The target is a bacterial cupin, a member of a protein family built around a β-barrel.

Target sequence: MSEKKYQQFIMNDFNTEKDDIGTLMFRLDDEKVSGIPFFTDCAWVWPKPGEIVMEAEAHTHDFDEIVTVFGSNPDDPQDLGAEVEFWLDDEQYILTKSTIIWVPKGLKHCPIIFRNVQRPIFHYIVGDAARYNA

The starting design is a 94-residue minibinder: GQITYITPQRRGDSVIVGLRVEIEDDDGNITEHDYSMRVRVDADADEDSDEEIDRVAEAIRRLVPDLDEDELRDRLRAWRDEGGGQKQTPTPRN

Computed backbone of the complex, before any changes:
Amino acid sequence: MSEKKYQQFIMNDFNTEKDDIGTLMFRLDDEKVSGIPFFTDCAWVWPKPGEIVMEAEAHTHDFDEIVTVFGSNPDDPQDLGAEVEFWLDDEQYILTKSTIIWVPKGLKHCPIIFRNVQRPIFHYIVGDAARYNA
Amino acid sequence: GQITYITPQRRGDSVIVGLRVEIEDDDGNITEHDYSMRVRVDADADEDSDEEIDRVAEAIRRLVPDLDEDELRDRLRAWRDEGGGQKQTPTPRN
């Protein structure tokens, strides 16, 4: 009798373990919710000098994907606090601002590399599929 | 280049590697370079095989081609032989 009617929709059992590329806080996909129409991976990229190669290989998906890199400067939400290299097809983009990227299905994308991260960056992806496949 | 440290860690279908390399130029100047990388590997690979080490070493050498391959592989084998972690915690995907 102590549980709320919709508590099962509110999820906060997050992973807090750090590694050299960051912390994957939460993965929501059809292993968690049968029949879910989309998935998400939500991660922090922690401050670190040098390069973090999050994904070295270009690839495609059969789903649409949203990729984000959001800075955490409280005085300037546009300040990413790093340089992030991201590739769409064979074109390189160097990001220094908080950015959201739509990757249509079939569009080749990555590598993605974070350089000289000075403040935490929140990095998540969403795909309109029940789970991630590359 | 000279590896000053390497810290691999198995995370689900990936090995996460922290790496610091010193590079000496022709003038004797030394620069330090920090790398962290995710290398995808077979999550079901036999932990005693060289498959995982081969994947990790090749990924590192593509990023830093100047490394002594024998030293790199020896350090990776030492990591595996000391019980390198077999963790199922996933990593971010893109």
């Amino acid at each position: 009798m102590s549980e709320k009617k919709y508590q099962q929709f509110i999820m906060n059992d997050f992973n807090t373990e750090k590694d050299d590329i960051g912390t994957l806080m939460f993965r929501l996909d059809d292993e968690k919710v049968s029949g879910i129409p989309f998935f998400t991976d939500c991660a922090w990229v922690w401050p670190k000098p040098g390069e973090i190669v999050m994904e070295a290989e270009a690839h495609t998906h059969d789903f649409d994907e949203i990729v984000t890199v959001f800075g955490s400067n409280p005085d300037d939400p546009q300040d990413l606090g790093a340089e992030v290299e991201f590739w769409l097809d064979d074109e390189q983009y160097i990001l220094t601002k908080s950015t959201i990227i739509w990757v249509p299905k079939g569009l080749k994308h990555c590598p993605i590399i974070f350089r000289n991260v000075q403040r935490p960056i929140f990095h998540y992806i969403v795909g309109d599929a029940a789970r991630y496949n590359a | 280049g000279q590896i000053t440290y390497i810290t691999p860690q198995r995370r689900g279908d990936s090995v996460i590697v922290g790496l610091r390399v010193e590079i000496e130029d022709d003038d004797g100047n030394i620069t330090e370079h920090d790398y962290s990388m995710r290398v995808r590997v077979d999550a079901d690979a036999d932990e005693d095989s060289d498959e995982e080490i081969d994947r990790v070493a090749e990924a590192i050498r593509r990023l830093v081609p100047d490394l002594d391959e024998d030293e790199l592989r020896d350090r990776l084998r030492a990591w595996r032989d000391e019980g390198g972690g077999q963790k199922q915690t996933p990593t971010p995907r893109n």

The site includes an acidic target loop, Glu17 to Ile21, and an exposed strand edge around target Glu51 and Val53, which pairs with the binder's third strand. Every structure and outcome here is computed, with no affinity measurement behind it. All replacements are in the binder, and each mutant is made from the incumbent, the best design so far.

Binder Ile16 rests on target Asp19, Asp20 and Ile21, Arg38 pairs with the strand edge and salt-bridges target Glu55, and Thr91 has no steady partner. Do I16Y, R38I and T91Y make the binder stickier?

Prediction: No, far less sticky. No reliable pose emerges. Crowding at 16 or lost charge at 38 could be responsible.

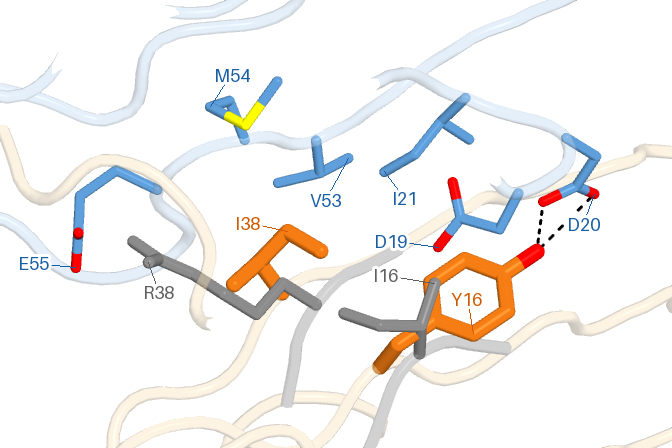
R38I and I16Y near target Asp19, Ile21 and Glu55, with old side chains gray, new ones orange and target residues blue. Throughout, dashed lines are the polar contacts of just the one model drawn; the text goes by what most predictions agree on, which may be fewer bonds.

Binder Arg93, in the tail, lies against the likewise positive target Arg27. Is R93N an improvement?

Prediction: Yes, and it becomes the incumbent. Asn93 hydrogen-bonds to target Asp41 and touches Tyr132, while binder Thr91 and Asn94 gain packing. Removing the repulsion probably lets the tail settle.

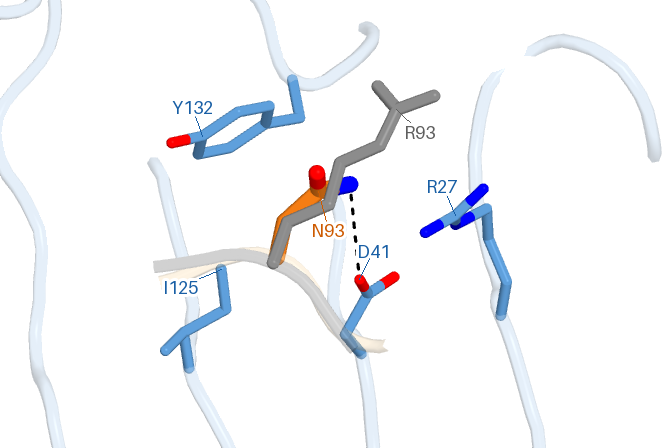
R93N with target Arg27, Asp41 and Tyr132.

Binder Tyr35 leans on target Glu51, Lys87 grazes Glu17, and Asn93 holds Asp41. Would Y35K, K87Y and N93V bind weaker or stronger?

Prediction: Weaker, most likely. Lys35 salt-bridges target Glu51, but Tyr87 and Val93 find no partner and the pose shifts. Losing the asparagine's hydrogen bonds may outweigh the new charge pair.

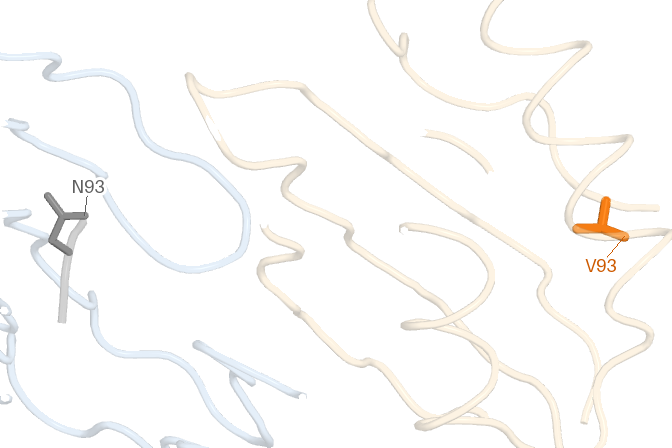
N93V, with the old binder laid onto the new pose.

Binder Tyr35 touches target Glu51, Leu63 touches Val53, and Arg55 has no steady contact. Do Y35E, R55Q and L63E hold the target more firmly?

Prediction: No, far less firmly, with no dependable pose. Carboxylates plausibly suit neither an acidic neighbor nor a hydrophobic one.

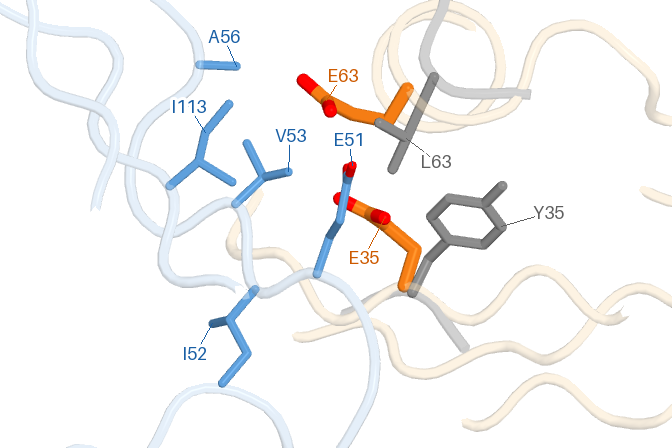
L63E and Y35E laid onto the earlier pose, near target Glu51 and Val53.

Binder Pro90 rests on target Leu24 and Arg27, while Asn94 nestles against Met54, Glu55 and Ile112 and hydrogen-bonds to His109 and His123. Are P90L and N94D a good idea?

Prediction: A bad idea; binding drops. Both positions disengage and the pose moves. Extra negative charge near target Glu55, or loss of proline's rigidity, may unseat the tail.

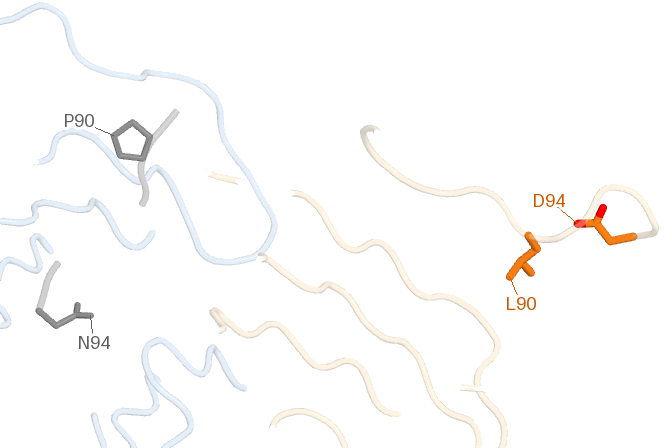
N94D and P90L, with the old binder laid onto the new pose.

Binder Arg11 salt-bridges target Glu17 and Asp19, Pro90 touches Leu24 and Arg27, and Asn93 holds Asp41. Are R11K, P90V and N93W bad news?

Prediction: Yes, binding suffers. Lys11 keeps the salt bridges, so the tail is the likelier cause. Val90 disengages, and Trp93 lies along target Leu24 to Arg27 in a shifted pose.

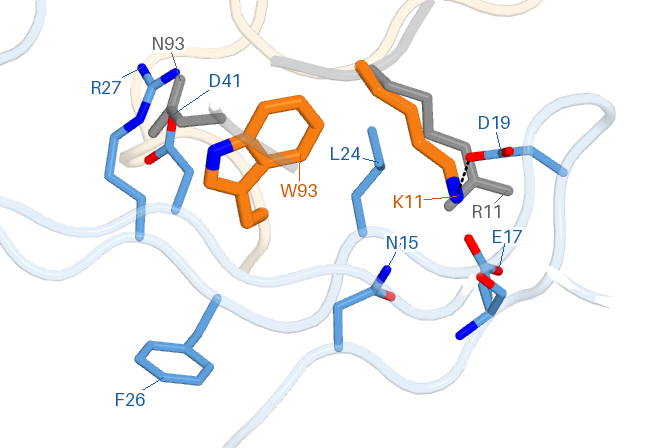
N93W and R11K with target Glu17, Asp19, Leu24 and Arg27, the old binder laid onto the new pose.

Binder Met37 only brushes target Ile21 and Val53, and Leu63, on the first helix, touches Val53. Do M37I and L63Y make the binder stickier?

Prediction: Yes, stickier, and both are kept. Ile37 sits against target Val53. Tyr63 covers Val53, Ala56 and Ile113 and hydrogen-bonds to the Ala56 backbone. Fuller burial of this hydrophobic patch probably helps, though neither replacement is tested alone.

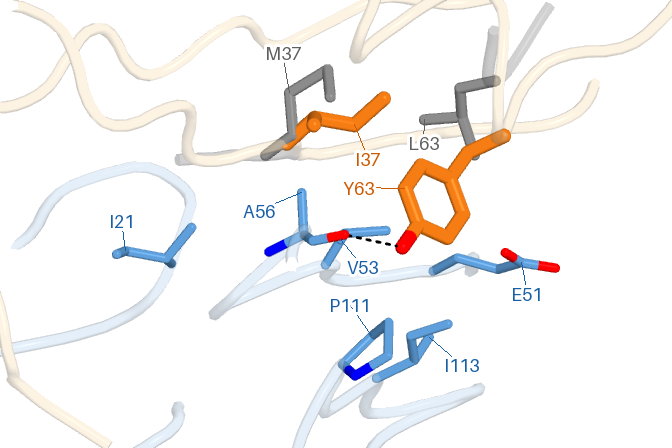
L63Y and M37I with target Val53, Ala56 and Ile113.

Binder Asn94 packs among target Met54, Glu55 and Ile112 and hydrogen-bonds to His59, His109 and His123. Is N94T an improvement?

Prediction: No, it is on par, so Asn94 stays. Threonine keeps target Ile112 and His123 and adds Val67 and Cys110, apparently trading hydrogen bonds for packing.

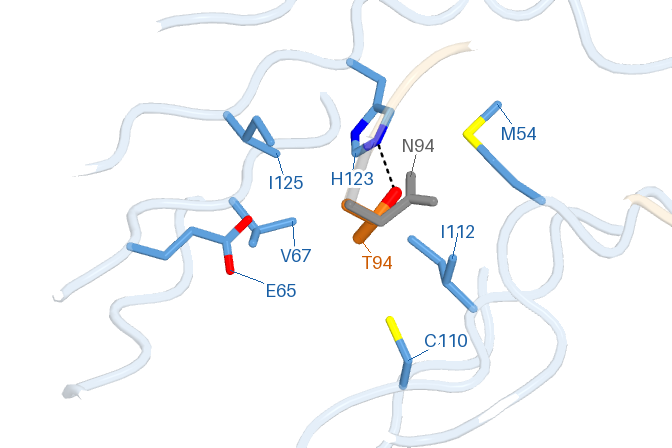
N94T with target Val67, Cys110, Ile112 and His123.

Binder Arg40 salt-bridges target Glu55, Arg62 hydrogen-bonds to the Ala56 backbone, and Asn93 holds Asp41. Would R40W, R62A and N93D bind weaker or stronger?

Prediction: Much weaker, most likely. In a shifted pose, Trp40 reaches target Arg27, Asp41, Ile125 and Tyr132, Ala62 touches Glu57, and Asp93 detaches. Removing positive charges and adding a negative one probably suits this acidic surface poorly.

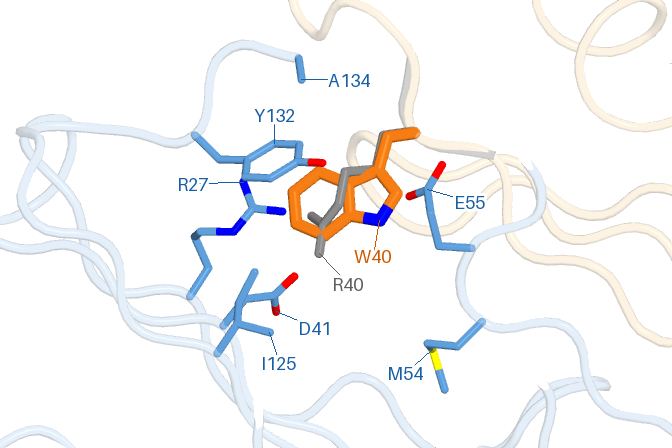
R40W with target Arg27, Asp41, Ile125 and Tyr132, the old binder laid onto the new pose.

Binder Asp34 pairs with target Glu51 backbone to backbone, and Glu71 has no steady contact. Do D34F and E71D hold the target more firmly?

Prediction: No, about as firmly, and neither is adopted here. Phe34 keeps the pairing and adds a contact with target Pro49, seemingly of little value. Asp71 remains unengaged.

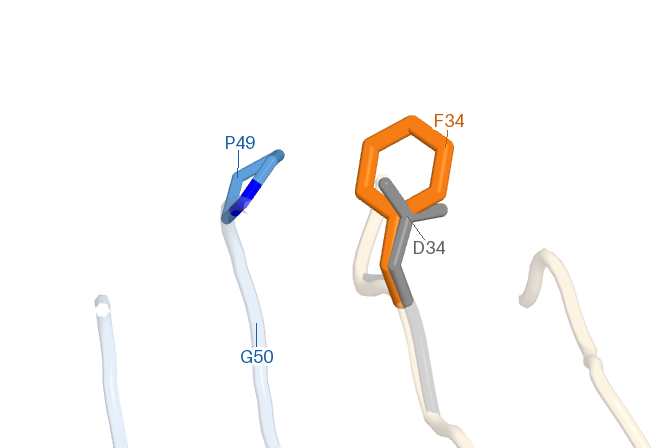
D34F with target Pro49 and Gly50.

Binder Arg40 salt-bridges target Glu55, and Pro92 sits among Leu24, Ala43 and Met54. Are R40E and P92E a good idea?

Prediction: A bad idea; affinity falls. Glu40 faces the like charge of target Glu55, Glu92 leaves the hydrophobic patch, and the pose shifts. Either mismatch could explain the drop.

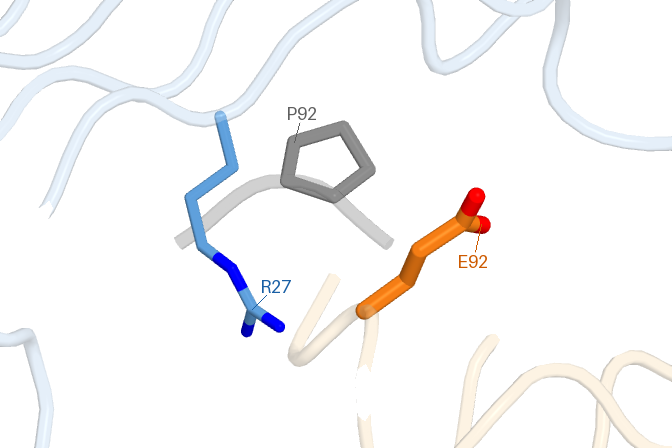
P92E with target Arg27, the old binder laid onto the new pose.

Binder Thr91 touches target Ile21, and its backbone hydrogen-bonds to Arg27. Is T91S bad news?

Prediction: No, it is neutral news, and Thr91 stays. Serine loses the packing but keeps the backbone bond, suggesting that the methyl group matters little.

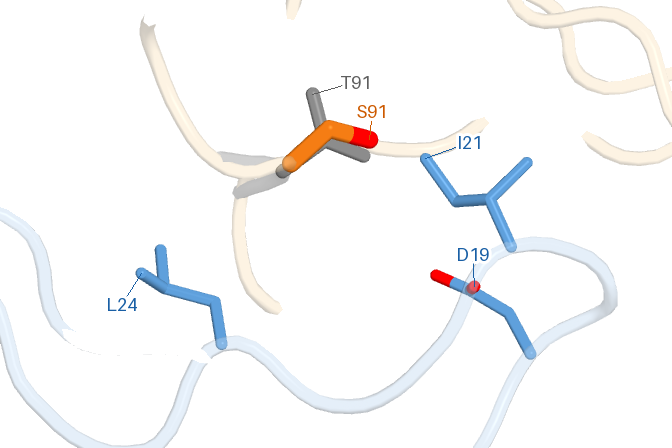
T91S with target Asp19, Ile21 and Leu24.

Binder Arg38 touches target Ile21 and Met54, pairs with Val53 and salt-bridges Glu55, while Asn93 holds Asp41. Do R38V and N93F make the binder stickier?

Prediction: No, less sticky. Val38 keeps the packing and strand pairing, and Phe93 lies against target Leu24 and Asp41 to Ala43. These contacts apparently cannot make up for the lost salt bridge and hydrogen bonds.

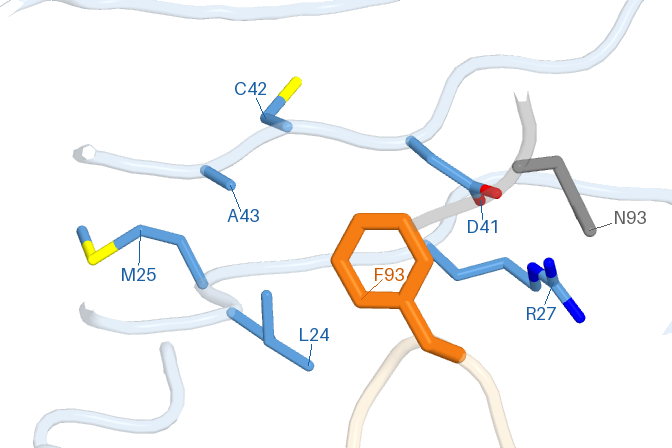
N93F with target Leu24, Asp41, Cys42 and Ala43.

Binder Ile16 rests on target Asp19 and Ile21, and Arg40 salt-bridges Glu55. Is I16P with R40E an improvement?

Prediction: No, it is a large step backward, without a credible pose. Proline may disrupt the binder's second strand, compounding the charge reversal at 40.

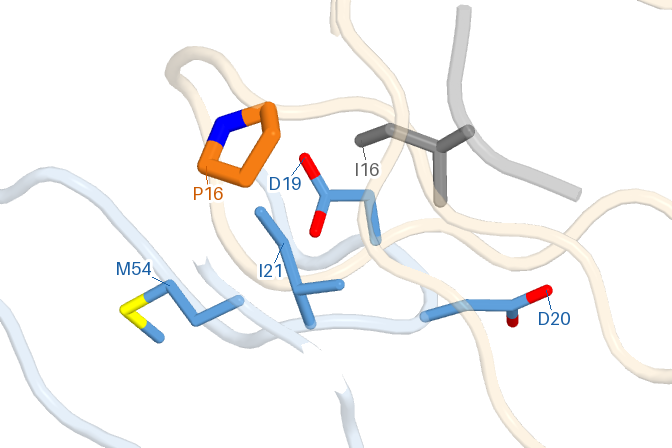
I16P laid onto the earlier pose, near target Asp19, Asp20 and Ile21.

Binder Asp34 pairs with target Glu51, Ala59 has no steady partner, and Pro90 touches Leu24. Would D34F, A59L and P90D bind weaker or stronger?

Prediction: Stronger, most likely, and all three carry forward. Phe34 touches target Pro49, Leu59 reaches Ala56 and Glu57, and Asp90 salt-bridges Arg27. Since D34F made little difference alongside E71D, the gain probably comes from 59, 90 or both.

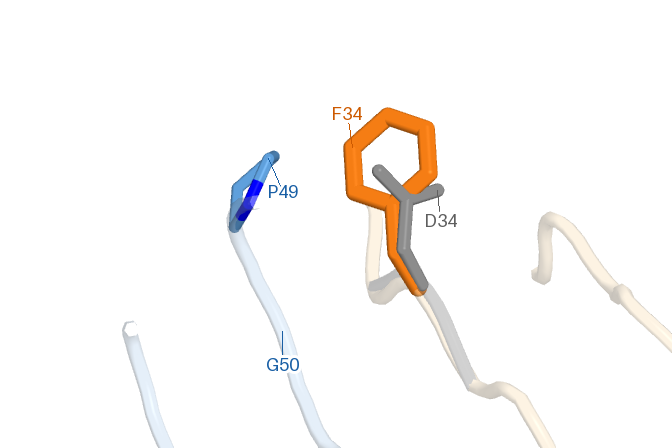
D34F beside target Pro49 and Gly50.

Binder Arg11 salt-bridges target Glu17 and Asp19, while Arg62 now only skims Ala56 and Glu57. Do R11E and R62D hold the target more firmly?

Prediction: No, far less firmly. Glu11 confronts target Asp19, Asp62 has no partner, and binder Gly18 loses its bond to target Asp20. Repulsion from the acidic loop is the likeliest cause.

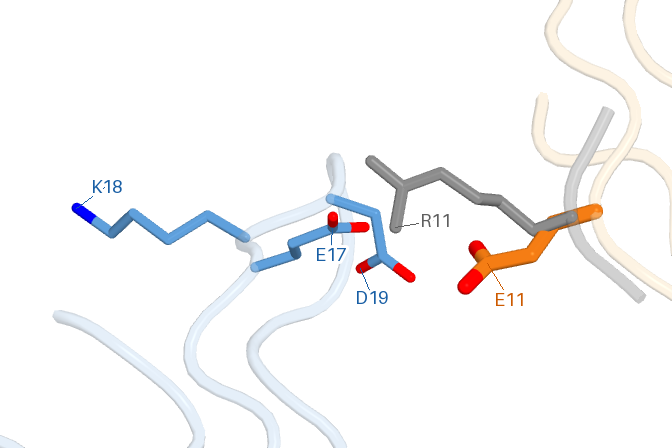
R11E with target Glu17, Lys18 and Asp19.

Binder Arg62 lightly touches target Ala56 and Glu57, and Pro92 sits among Leu24, Ala43 and Met54. Are R62Q and P92S a good idea?

Prediction: A bad idea; binding drops. Neither new residue engages, and the pose shifts. Serine, like glutamate earlier, probably cannot supply proline's rigid, nonpolar fit.

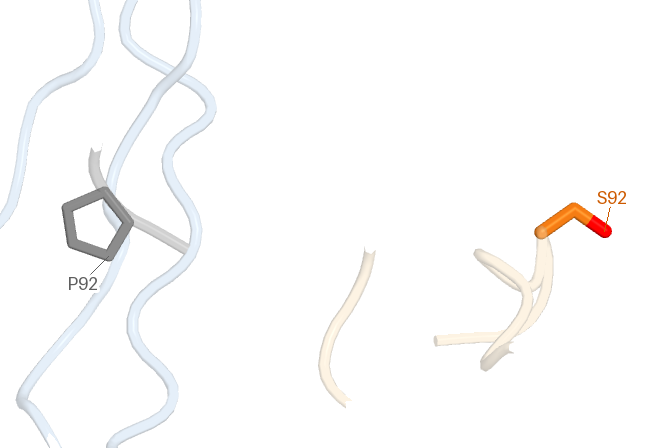
P92S, with the old binder laid onto the new pose.

Binder Phe34 touches target Pro49, Leu59 rests on Ala56 and Glu57, and Asp90 salt-bridges Arg27. Are F34R, L59R and D90W bad news?

Prediction: Yes, binding suffers. Arg34 keeps the old contacts and Arg59 salt-bridges target Glu57, but the Ala56 packing goes and Trp90 finds no partner. Those losses presumably outweigh the gain.

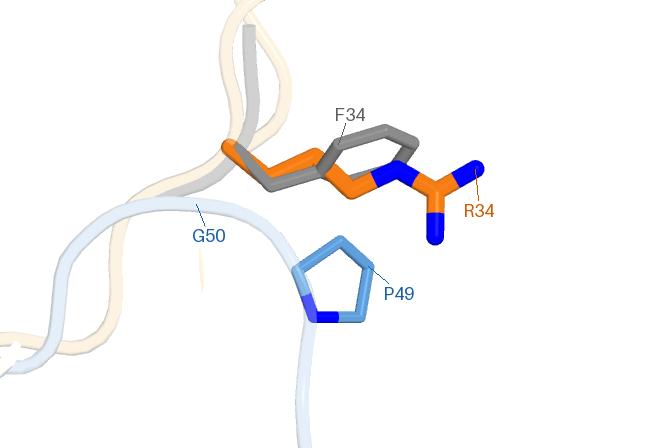
F34R with target Pro49 and Gly50.

The best design carries D34F, M37I, A59L, L63Y, P90D and R93N, and is predicted to bind far better than the start, with a confidently modelled interface.

Final sequence: GQITYITPQRRGDSVIVGLRVEIEDDDGNITEHFYSIRVRVDADADEDSDEEIDRVAELIRRYVPDLDEDELRDRLRAWRDEGGGQKQTDTPNN

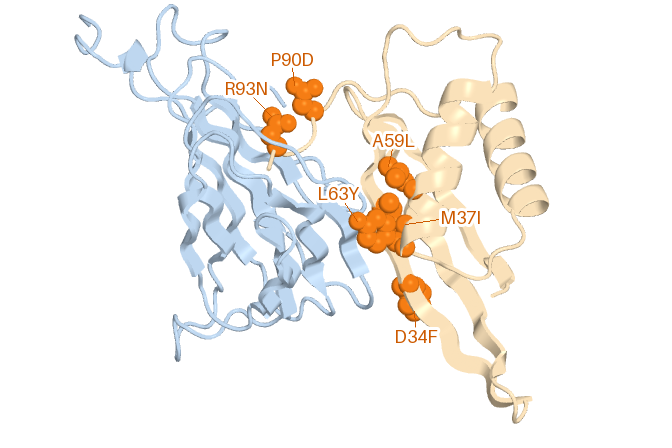
The final complex, with the target pale blue, the binder pale orange and side chains that differ from the start as orange spheres.

The predictions favor a binder strand, positions 34 to 38, paired with target Glu51 and Val53. They favor positive side chains at binder 11, facing target Glu17 and Asp19, and at 38 and 40, facing Glu55. Nonpolar packing suits binder Ile16 against target Ile21, and Ile37, Leu59 and Tyr63 around target Val53, Ala56 and Ile113. In the tail, they favor an acid at 90 for target Arg27, proline at 92 for the Leu24 patch, asparagine at 93 for Asp41, and asparagine or threonine at 94 near His123. Positions 34 and 91 appear more forgiving.

They disfavor arginine at 93 and, judging from mutants with several replacements at once, acids facing the target's acids, proline or tyrosine at 16, and hydrophobic substitutes at 90 or 93.